The starting design is a 69-residue minibinder that lays a sheet of strands and a helix against its target, a RelE/ParE family toxin from a type II toxin-antitoxin system of Robertmurraya.

Target sequence: MEKILKQTEKKNKHLYSELIKKRQEIVNDPLIGTKLKGDLKEFRSLDFKFKGHELRICYAYYQEDNHVVFLYAGTRENFYDEVKRYVNR

Starting binder: DSSSYRAFMFTVRLGSRTAVFLPIFDEETDRGDIFLLSSDGPSQIAPGISREEFERETREALREFLRSQ

Computed backbone of the complex, before any changes:
């Protein structure tokens, strides 16, 4: 039990470090991500790999203030449902 | 059935300063961790949390974040 928790914590810390690196990459070049469509058209996403998983980080870029707002990253195609669940509930 | 992750990354207010609030959840092990990046550098503020706590903390912080936008 405690071994699994420590292994999980170590793996999540590695993902945290990678996400911070991607955040900096996006801050340095906010247009690098692909514009999303539909209800999420104000957002962009950037795909990357982490330990064999395909991840997608989602952010918004407000060009008027040169401001990047990060929101979500994950390995599943349920971003839209995840965001709606947290925002509307 | 590969492992998957859910993570959020957004700015929160901590008193008079701001930080990046970064909860991460590992679906394979059903455990999460909450990280914070501030001017003092990275820190881990809630290790080994359950799915229920991850969702509660993330929902509260996300609602506040979206309201401030």
């Amino acid at each position: 039990m405690e071994k699994i928790l420590k292994q999980t914590e170590k793996k999540n810390k590695h993902l945290y470090s990678e996400l911070i690196k991607k955040r900096q990459e996006i801050v340095n070049d906010p247009l690098i991500g692909t514009k999303l469509k539909g209800d999420l058209k104000e957002f962009r996403s950037l795909d990357f790999k982490f330990k064999g998983h395909e991840l997608r980080i989602c952010y918004a870029y407000y060009q008027e203030d040169n401001h990047v707002v990060f929101l979500y990253a994950g390995t599943r195609e349920n971003f839209y449902d995840e965001v709606k669940r947290y925002v509307n509930r | 059935d590969s492992s998957s992750y859910r993570a959020f990354m957004f700015t929160v207010r901590l008193g008079s300063r701001t930080a990046v609030f970064l909860p991460i959840f590992d679906e394979e092990t059903d455990r999460g961790d909450i990280f914070l990046l501030s001017s003092d550098g990275p820190s881990q503020i809630a290790p080994g949390i359950s799915r229920e706590e991850f969702e509660r903390e993330t929902r509260e912080a996300l609602r506040e974040f979206l309201r401030s936008q």

The binder's first strand pairs, backbone to backbone, with the target strand running from Leu71 to Thr75. Its other strands cover the target's helical face from Ile4 to Ile20, and its helix rests on the target's Tyr86. All structures and binding effects here, however plausible, are computed and not measured. Each design makes swaps in the parent sequence, meaning the best binder so far.

The first design puts valine in place of Met9, which packs against the target's Arg23, Ile57 and Phe70. Predicted binding of this mutant is greatly diminished. No reliable pose emerges, perhaps because short, branched valine cannot fill the space methionine reaches.

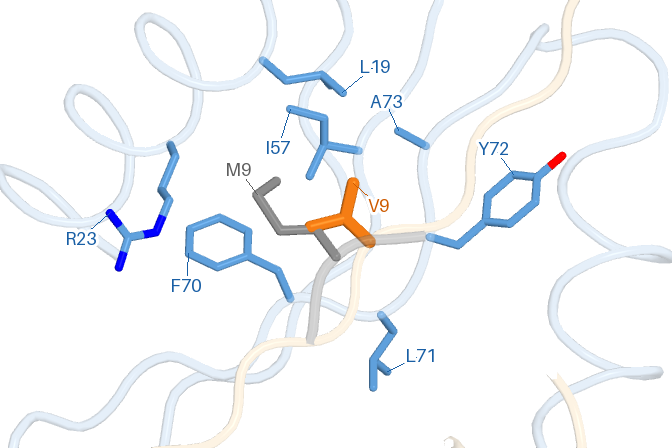
Valine in place of Met9 near the target's Arg23, Ile57 and Phe70, with the old side chain gray, the new one orange and target residues blue. In every panel, a dashed line is a polar contact in that particular model; only those that persist from model to model count as bonds in the text.

Next comes glutamine in place of Ser4, a loop residue lying against the target's Thr75. Following this swap, the binder is predicted to bind more strongly. Gln4 packs on the target's His53 and makes a backbone hydrogen bond to Thr75, so its extra reach probably helps. This becomes the parent sequence.

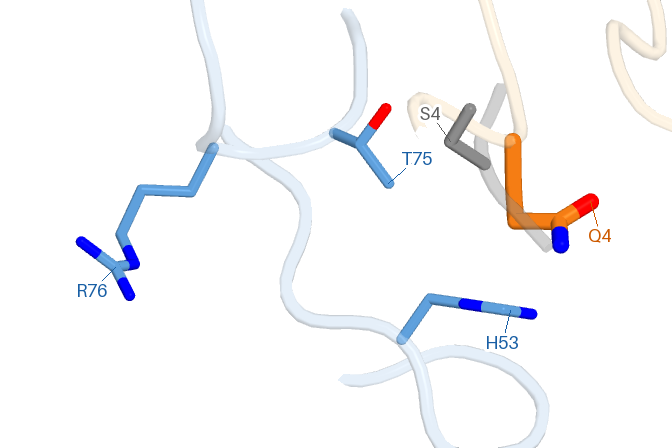
Glutamine in place of Ser4, with the target's His53, Thr75 and Arg76.

Arginine goes in place of Tyr5, which sits among the target's Leu15, Phe50, His53 and Leu55. Relative to the parent sequence, predicted binding deteriorates sharply. The complex cannot be placed with confidence; a charged side chain likely suits this largely hydrophobic pocket poorly.

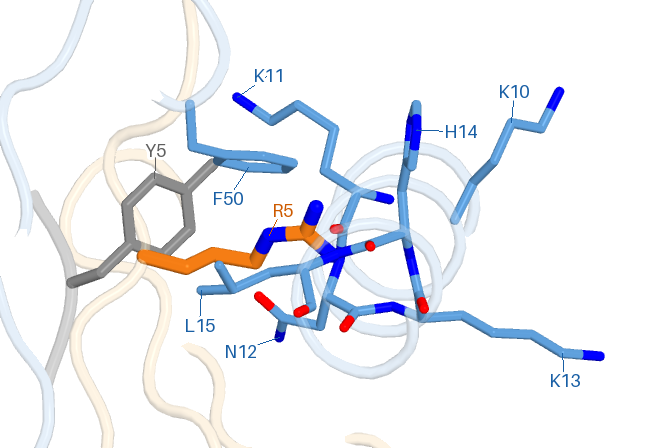
Arginine in place of Tyr5, laid onto the parent's pose near the target's Leu15 and Phe50.

Another design tries phenylalanine in place of Gln4, the neighbor of the target's His53 and Thr75. Binding after this swap is predicted to be reduced. Phe4 only grazes Thr75 and leaves His53, suggesting that bulk cannot substitute for glutamine's flexible, polar reach.

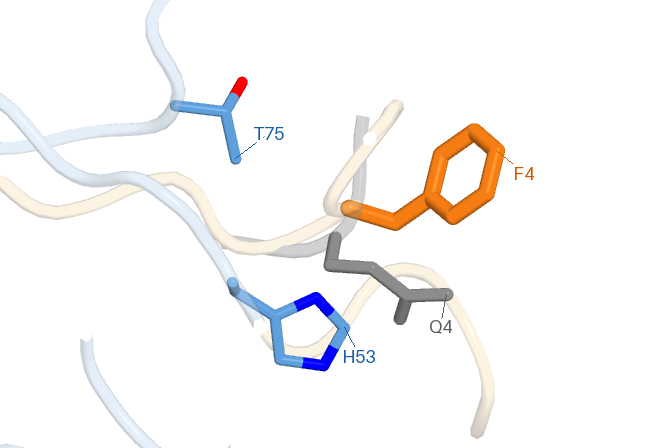
Phenylalanine in place of Gln4, with the target's His53 and Thr75.

On the third strand, leucine goes in place of Asp33, which hydrogen bonds to the target's Asn12 and lies close to the like-charged Glu9. The binder is now expected to bind far less readily. No dependable pose is found. Leucine removes the apparent charge conflict but cannot make the hydrogen bond, which may matter more.

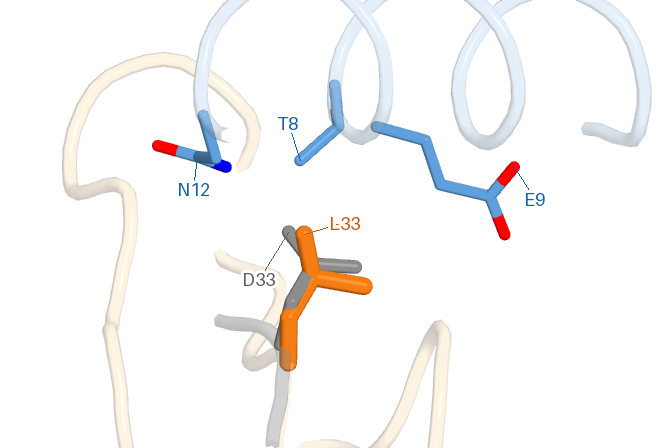
Leucine in place of Asp33, with the target's Thr8, Glu9 and Asn12.

Tyrosine goes in place of Met9, which in this parent touches the target's Leu19, Arg23, Ile57 and Phe70. The variant is modelled as a severely compromised binder. Its pose is uncertain, and a rigid ring may simply not fit where a flexible chain does.

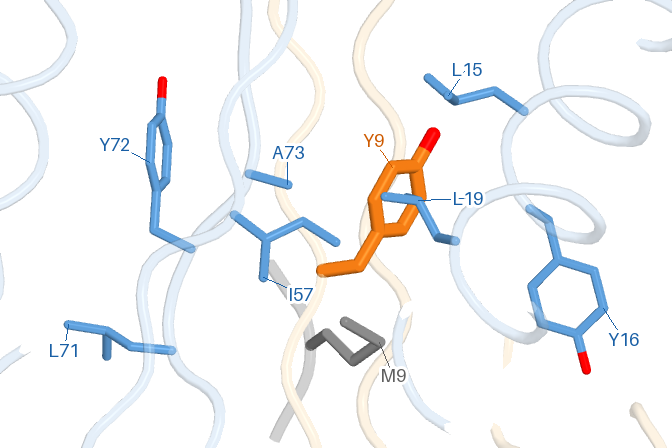
Tyrosine in place of Met9, laid onto the parent's pose near the target's Leu19, Ile57 and Leu71.

With arginine in place of Asp33, a positive charge takes the spot beside the target's Glu9 and Asn12. The mutant's predicted binding is much diminished. Again there is no trustworthy pose. Opposite charges look attractive, but arginine is probably too long to preserve the fit against Asn12.

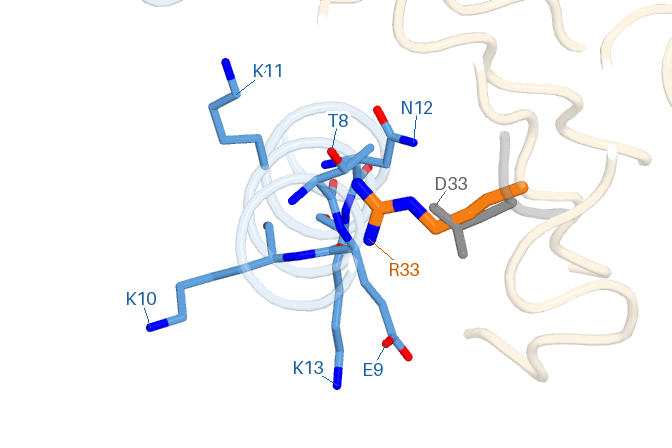
Arginine in place of Asp33, laid onto the parent's pose near the target's Glu9 and Asn12.

Further along that strand, glutamine goes in place of Leu37, which rests on the target's Ile20. Following the swap, modelled binding is stronger. Gln37 still touches Ile20, and also packs against and hydrogen bonds to the target's Tyr16. An amide seems well suited to a neighbor offering both a ring and a hydroxyl. The swap is carried forward.

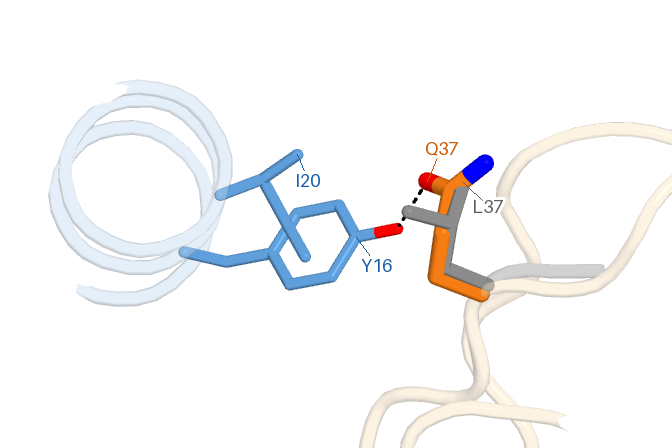
Glutamine in place of Leu37, with the target's Tyr16 and Ile20.

The next design has tryptophan in place of Leu22, which nestles against the target's Tyr16, Leu19 and Ile20. Compared with the parent sequence, predicted binding deteriorates badly. Trp22 keeps those neighbors and reaches the target's Arg23, but the binder's Met9 loses Leu19 and its Val20 loses Arg23. The large ring appears to crowd out existing packing.

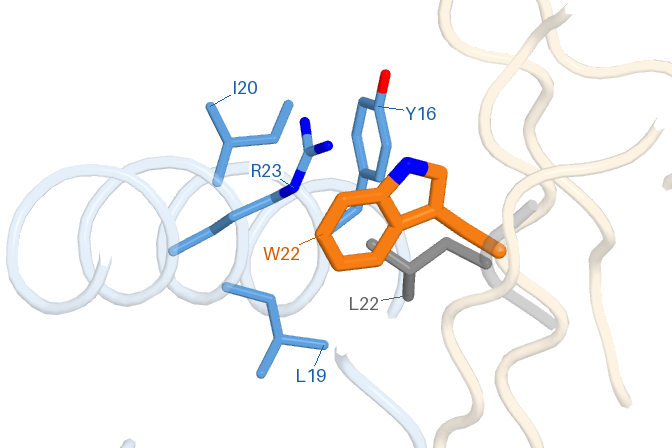
Tryptophan in place of Leu22, with the target's Tyr16, Leu19, Ile20 and Arg23.

One design combines aspartate in place of Thr11, which skims the target's Arg23, with glutamine in place of Arg31, which packs on the target's Leu5. Binding after these swaps is predicted to improve. Asp11 forms a salt bridge with Arg23, while Gln31 hydrogen bonds to the Leu5 backbone and packs on Leu5 and Thr8. The binder's Gln4 loses its bond to Thr75. Either swap could explain the gain, and both enter the parent sequence.

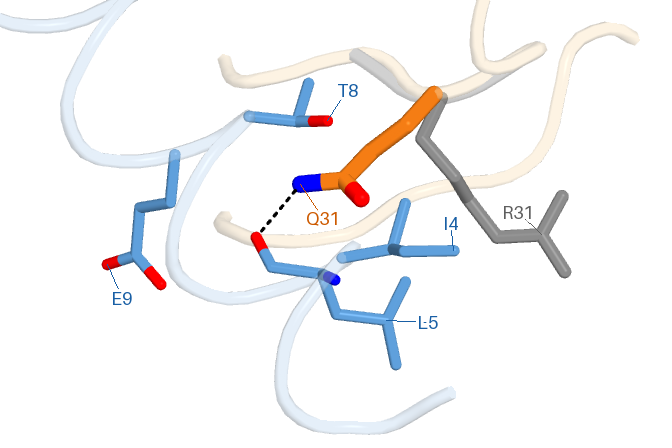
Glutamine in place of Arg31, with the target's Ile4, Leu5, Thr8 and Glu9.

In the binder's helix, arginine goes in place of Leu66, which scarcely meets the target's Val87. The binder is now predicted to bind less readily. Arg66 hydrogen bonds to the target backbone at Tyr86, Val87 and Arg89, yet the binder's Thr58 and Arg59 come off Tyr86. The new bonds may come at the cost of the helix's seating.

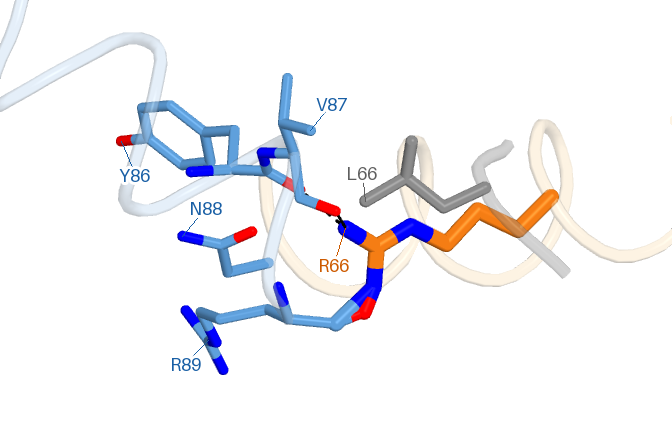
Arginine in place of Leu66, with the target's Tyr86, Val87 and Arg89.

Phenylalanine in place of Tyr5, in the pocket by the target's Phe50, comes with tyrosine in place of Phe21, which has no lasting target contact. This variant behaves in the prediction as a compromised binder. Phe5 keeps the pocket contacts, Tyr21 stays clear of the target, and the binder's Thr58 and Arg59 leave Tyr86. The local contacts do not explain the loss, and neither swap can be singled out.

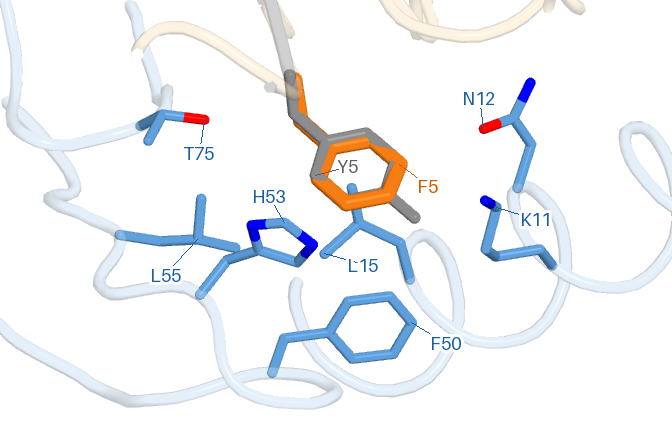
Phenylalanine in place of Tyr5, with the target's Leu15, Phe50, His53 and Leu55.

Threonine in place of Ser3, now hydrogen bonded to the target's Thr75, is paired with tryptophan in place of Thr58, which lies on the target's Tyr86. Predicted binding of the double mutant is diminished. Thr3 bonds to the target's Asn78 instead, Trp58 finds no stable contact, and the binder's Phe8 also loses Tyr86. Looser packing there is a plausible cause, though either swap could be responsible.

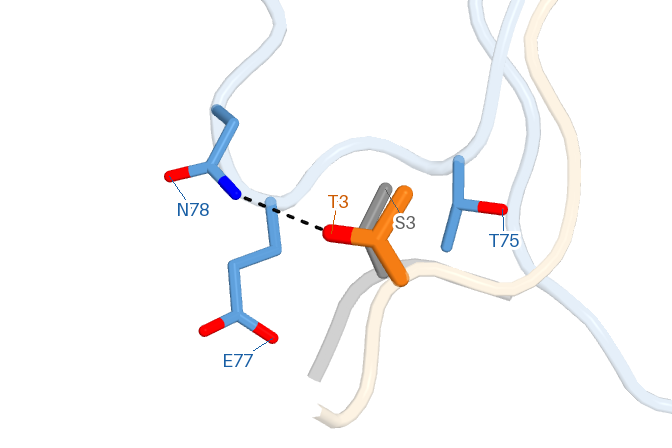
Threonine in place of Ser3, with the target's Thr75, Glu77 and Asn78.

Aspartate goes in place of Pro42, which has no consistent target contact in this parent. Following the swap, the binder is expected to bind about as strongly as before. Asp42 is equally detached, which likely explains the indifference. The parent sequence stays.

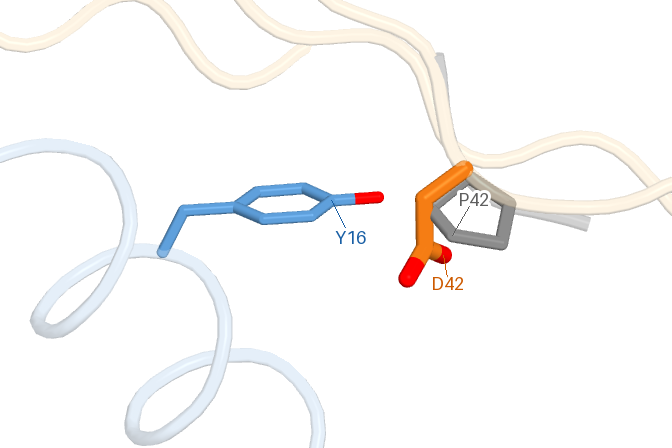
Aspartate in place of Pro42, with the target's Tyr16.

Valine in place of Met9 returns on the current parent, where methionine touches the target's Leu19, Arg23, Ile57 and Phe70. Relative to that parent, predicted binding deteriorates. This time there is a pose to inspect: Val9 keeps the backbone pairing with Leu71 but packs only on Phe70, supporting the idea that the position needs reach.

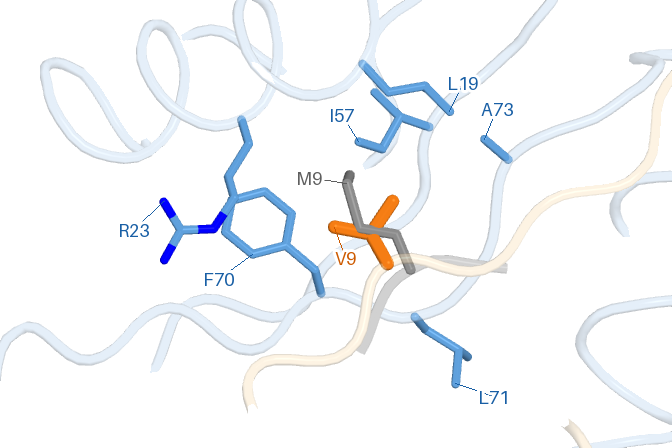
Valine in place of Met9, with the target's Leu19, Arg23, Ile57 and Phe70.

Serine goes in place of Asp33, which packs on the target's Glu9 and bonds to Asn12. Computed binding after the swap is reduced. Ser33 keeps the hydrogen bond but no longer touches Glu9, so the bond alone seems insufficient without aspartate's fit.

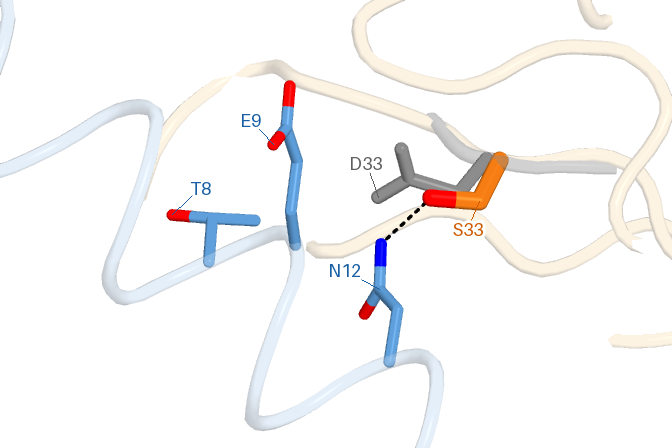
Serine in place of Asp33, with the target's Thr8, Glu9 and Asn12.

Another design sets tyrosine in place of Asp33, against the same target residues, Glu9 and Asn12. The binder is now predicted to bind much less readily. Tyr33 packs on both and on Thr8, but the hydrogen bond is gone and the binder's Ile24 loses Asn12. Taken together, the swaps here suggest a snug site for a short polar side chain.

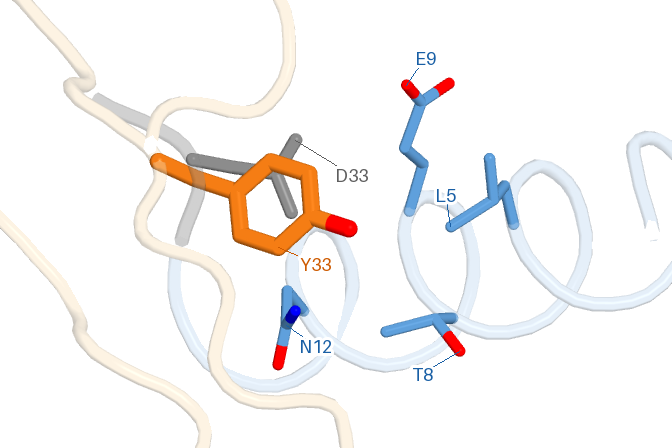
Tyrosine in place of Asp33, with the target's Thr8, Glu9 and Asn12.

Aspartate goes in place of Ser3, the hydrogen-bond partner of the target's Thr75. The variant is modelled as roughly equivalent to the parent sequence. Asp3 gives up that bond for a salt bridge with the target's Arg76, apparently an even trade, and is not kept.

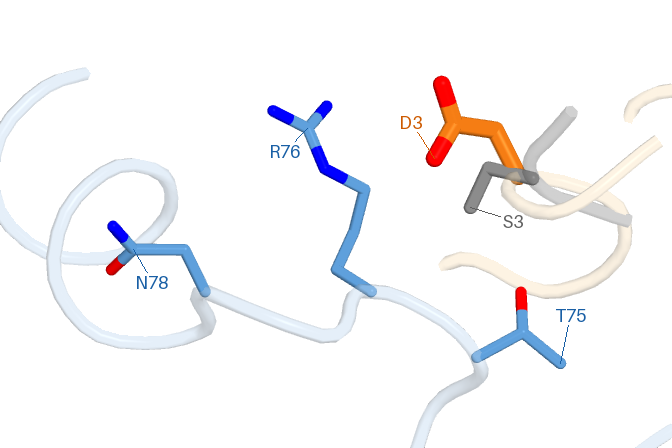
Aspartate in place of Ser3, with the target's Thr75, Arg76 and Asn78.

The best design overall carries Gln4, Asp11, Gln31 and Gln37. It is predicted to bind far better than the starting design, with a confidently modelled interface.

Final binder: DSSQYRAFMFDVRLGSRTAVFLPIFDEETDQGDIFLQSSDGPSQIAPGISREEFERETREALREFLRSQ

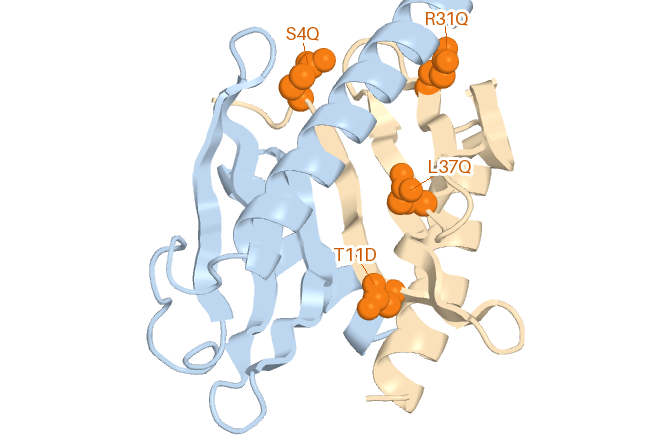
The whole final complex, with the target pale blue, the binder pale orange and side chains that differ from the start as orange spheres.

For this target, the predictions favor a binder strand paired with the target's Leu71 to Thr75, anchored by an aromatic Tyr5 and a long, flexible Met9. Beside it, they favor a moderately sized hydrophobic Leu22 on the target's Tyr16, Leu19 and Ile20, and a short, hydrogen-bonding Asp33 against the target's Asn12, despite the nearby like charge. The binder's Phe8, Thr58 and Arg59 appear best left packed on the target's Tyr86.

Around this core, the predicted gains come from polar side chains within reach of a partner: Gln4 by the target's His53, Gln37 by its Tyr16 and, as a pair, Asp11 and Gln31 by its Arg23 and Leu5. Binder positions 3 and 42 tolerate aspartate. The predictions disfavor arginine at 5, 33 or 66, large rings at 4, 9, 22 or 33, valine at 9, and leucine or serine at 33. Added contacts seem to help only when the core packing survives them.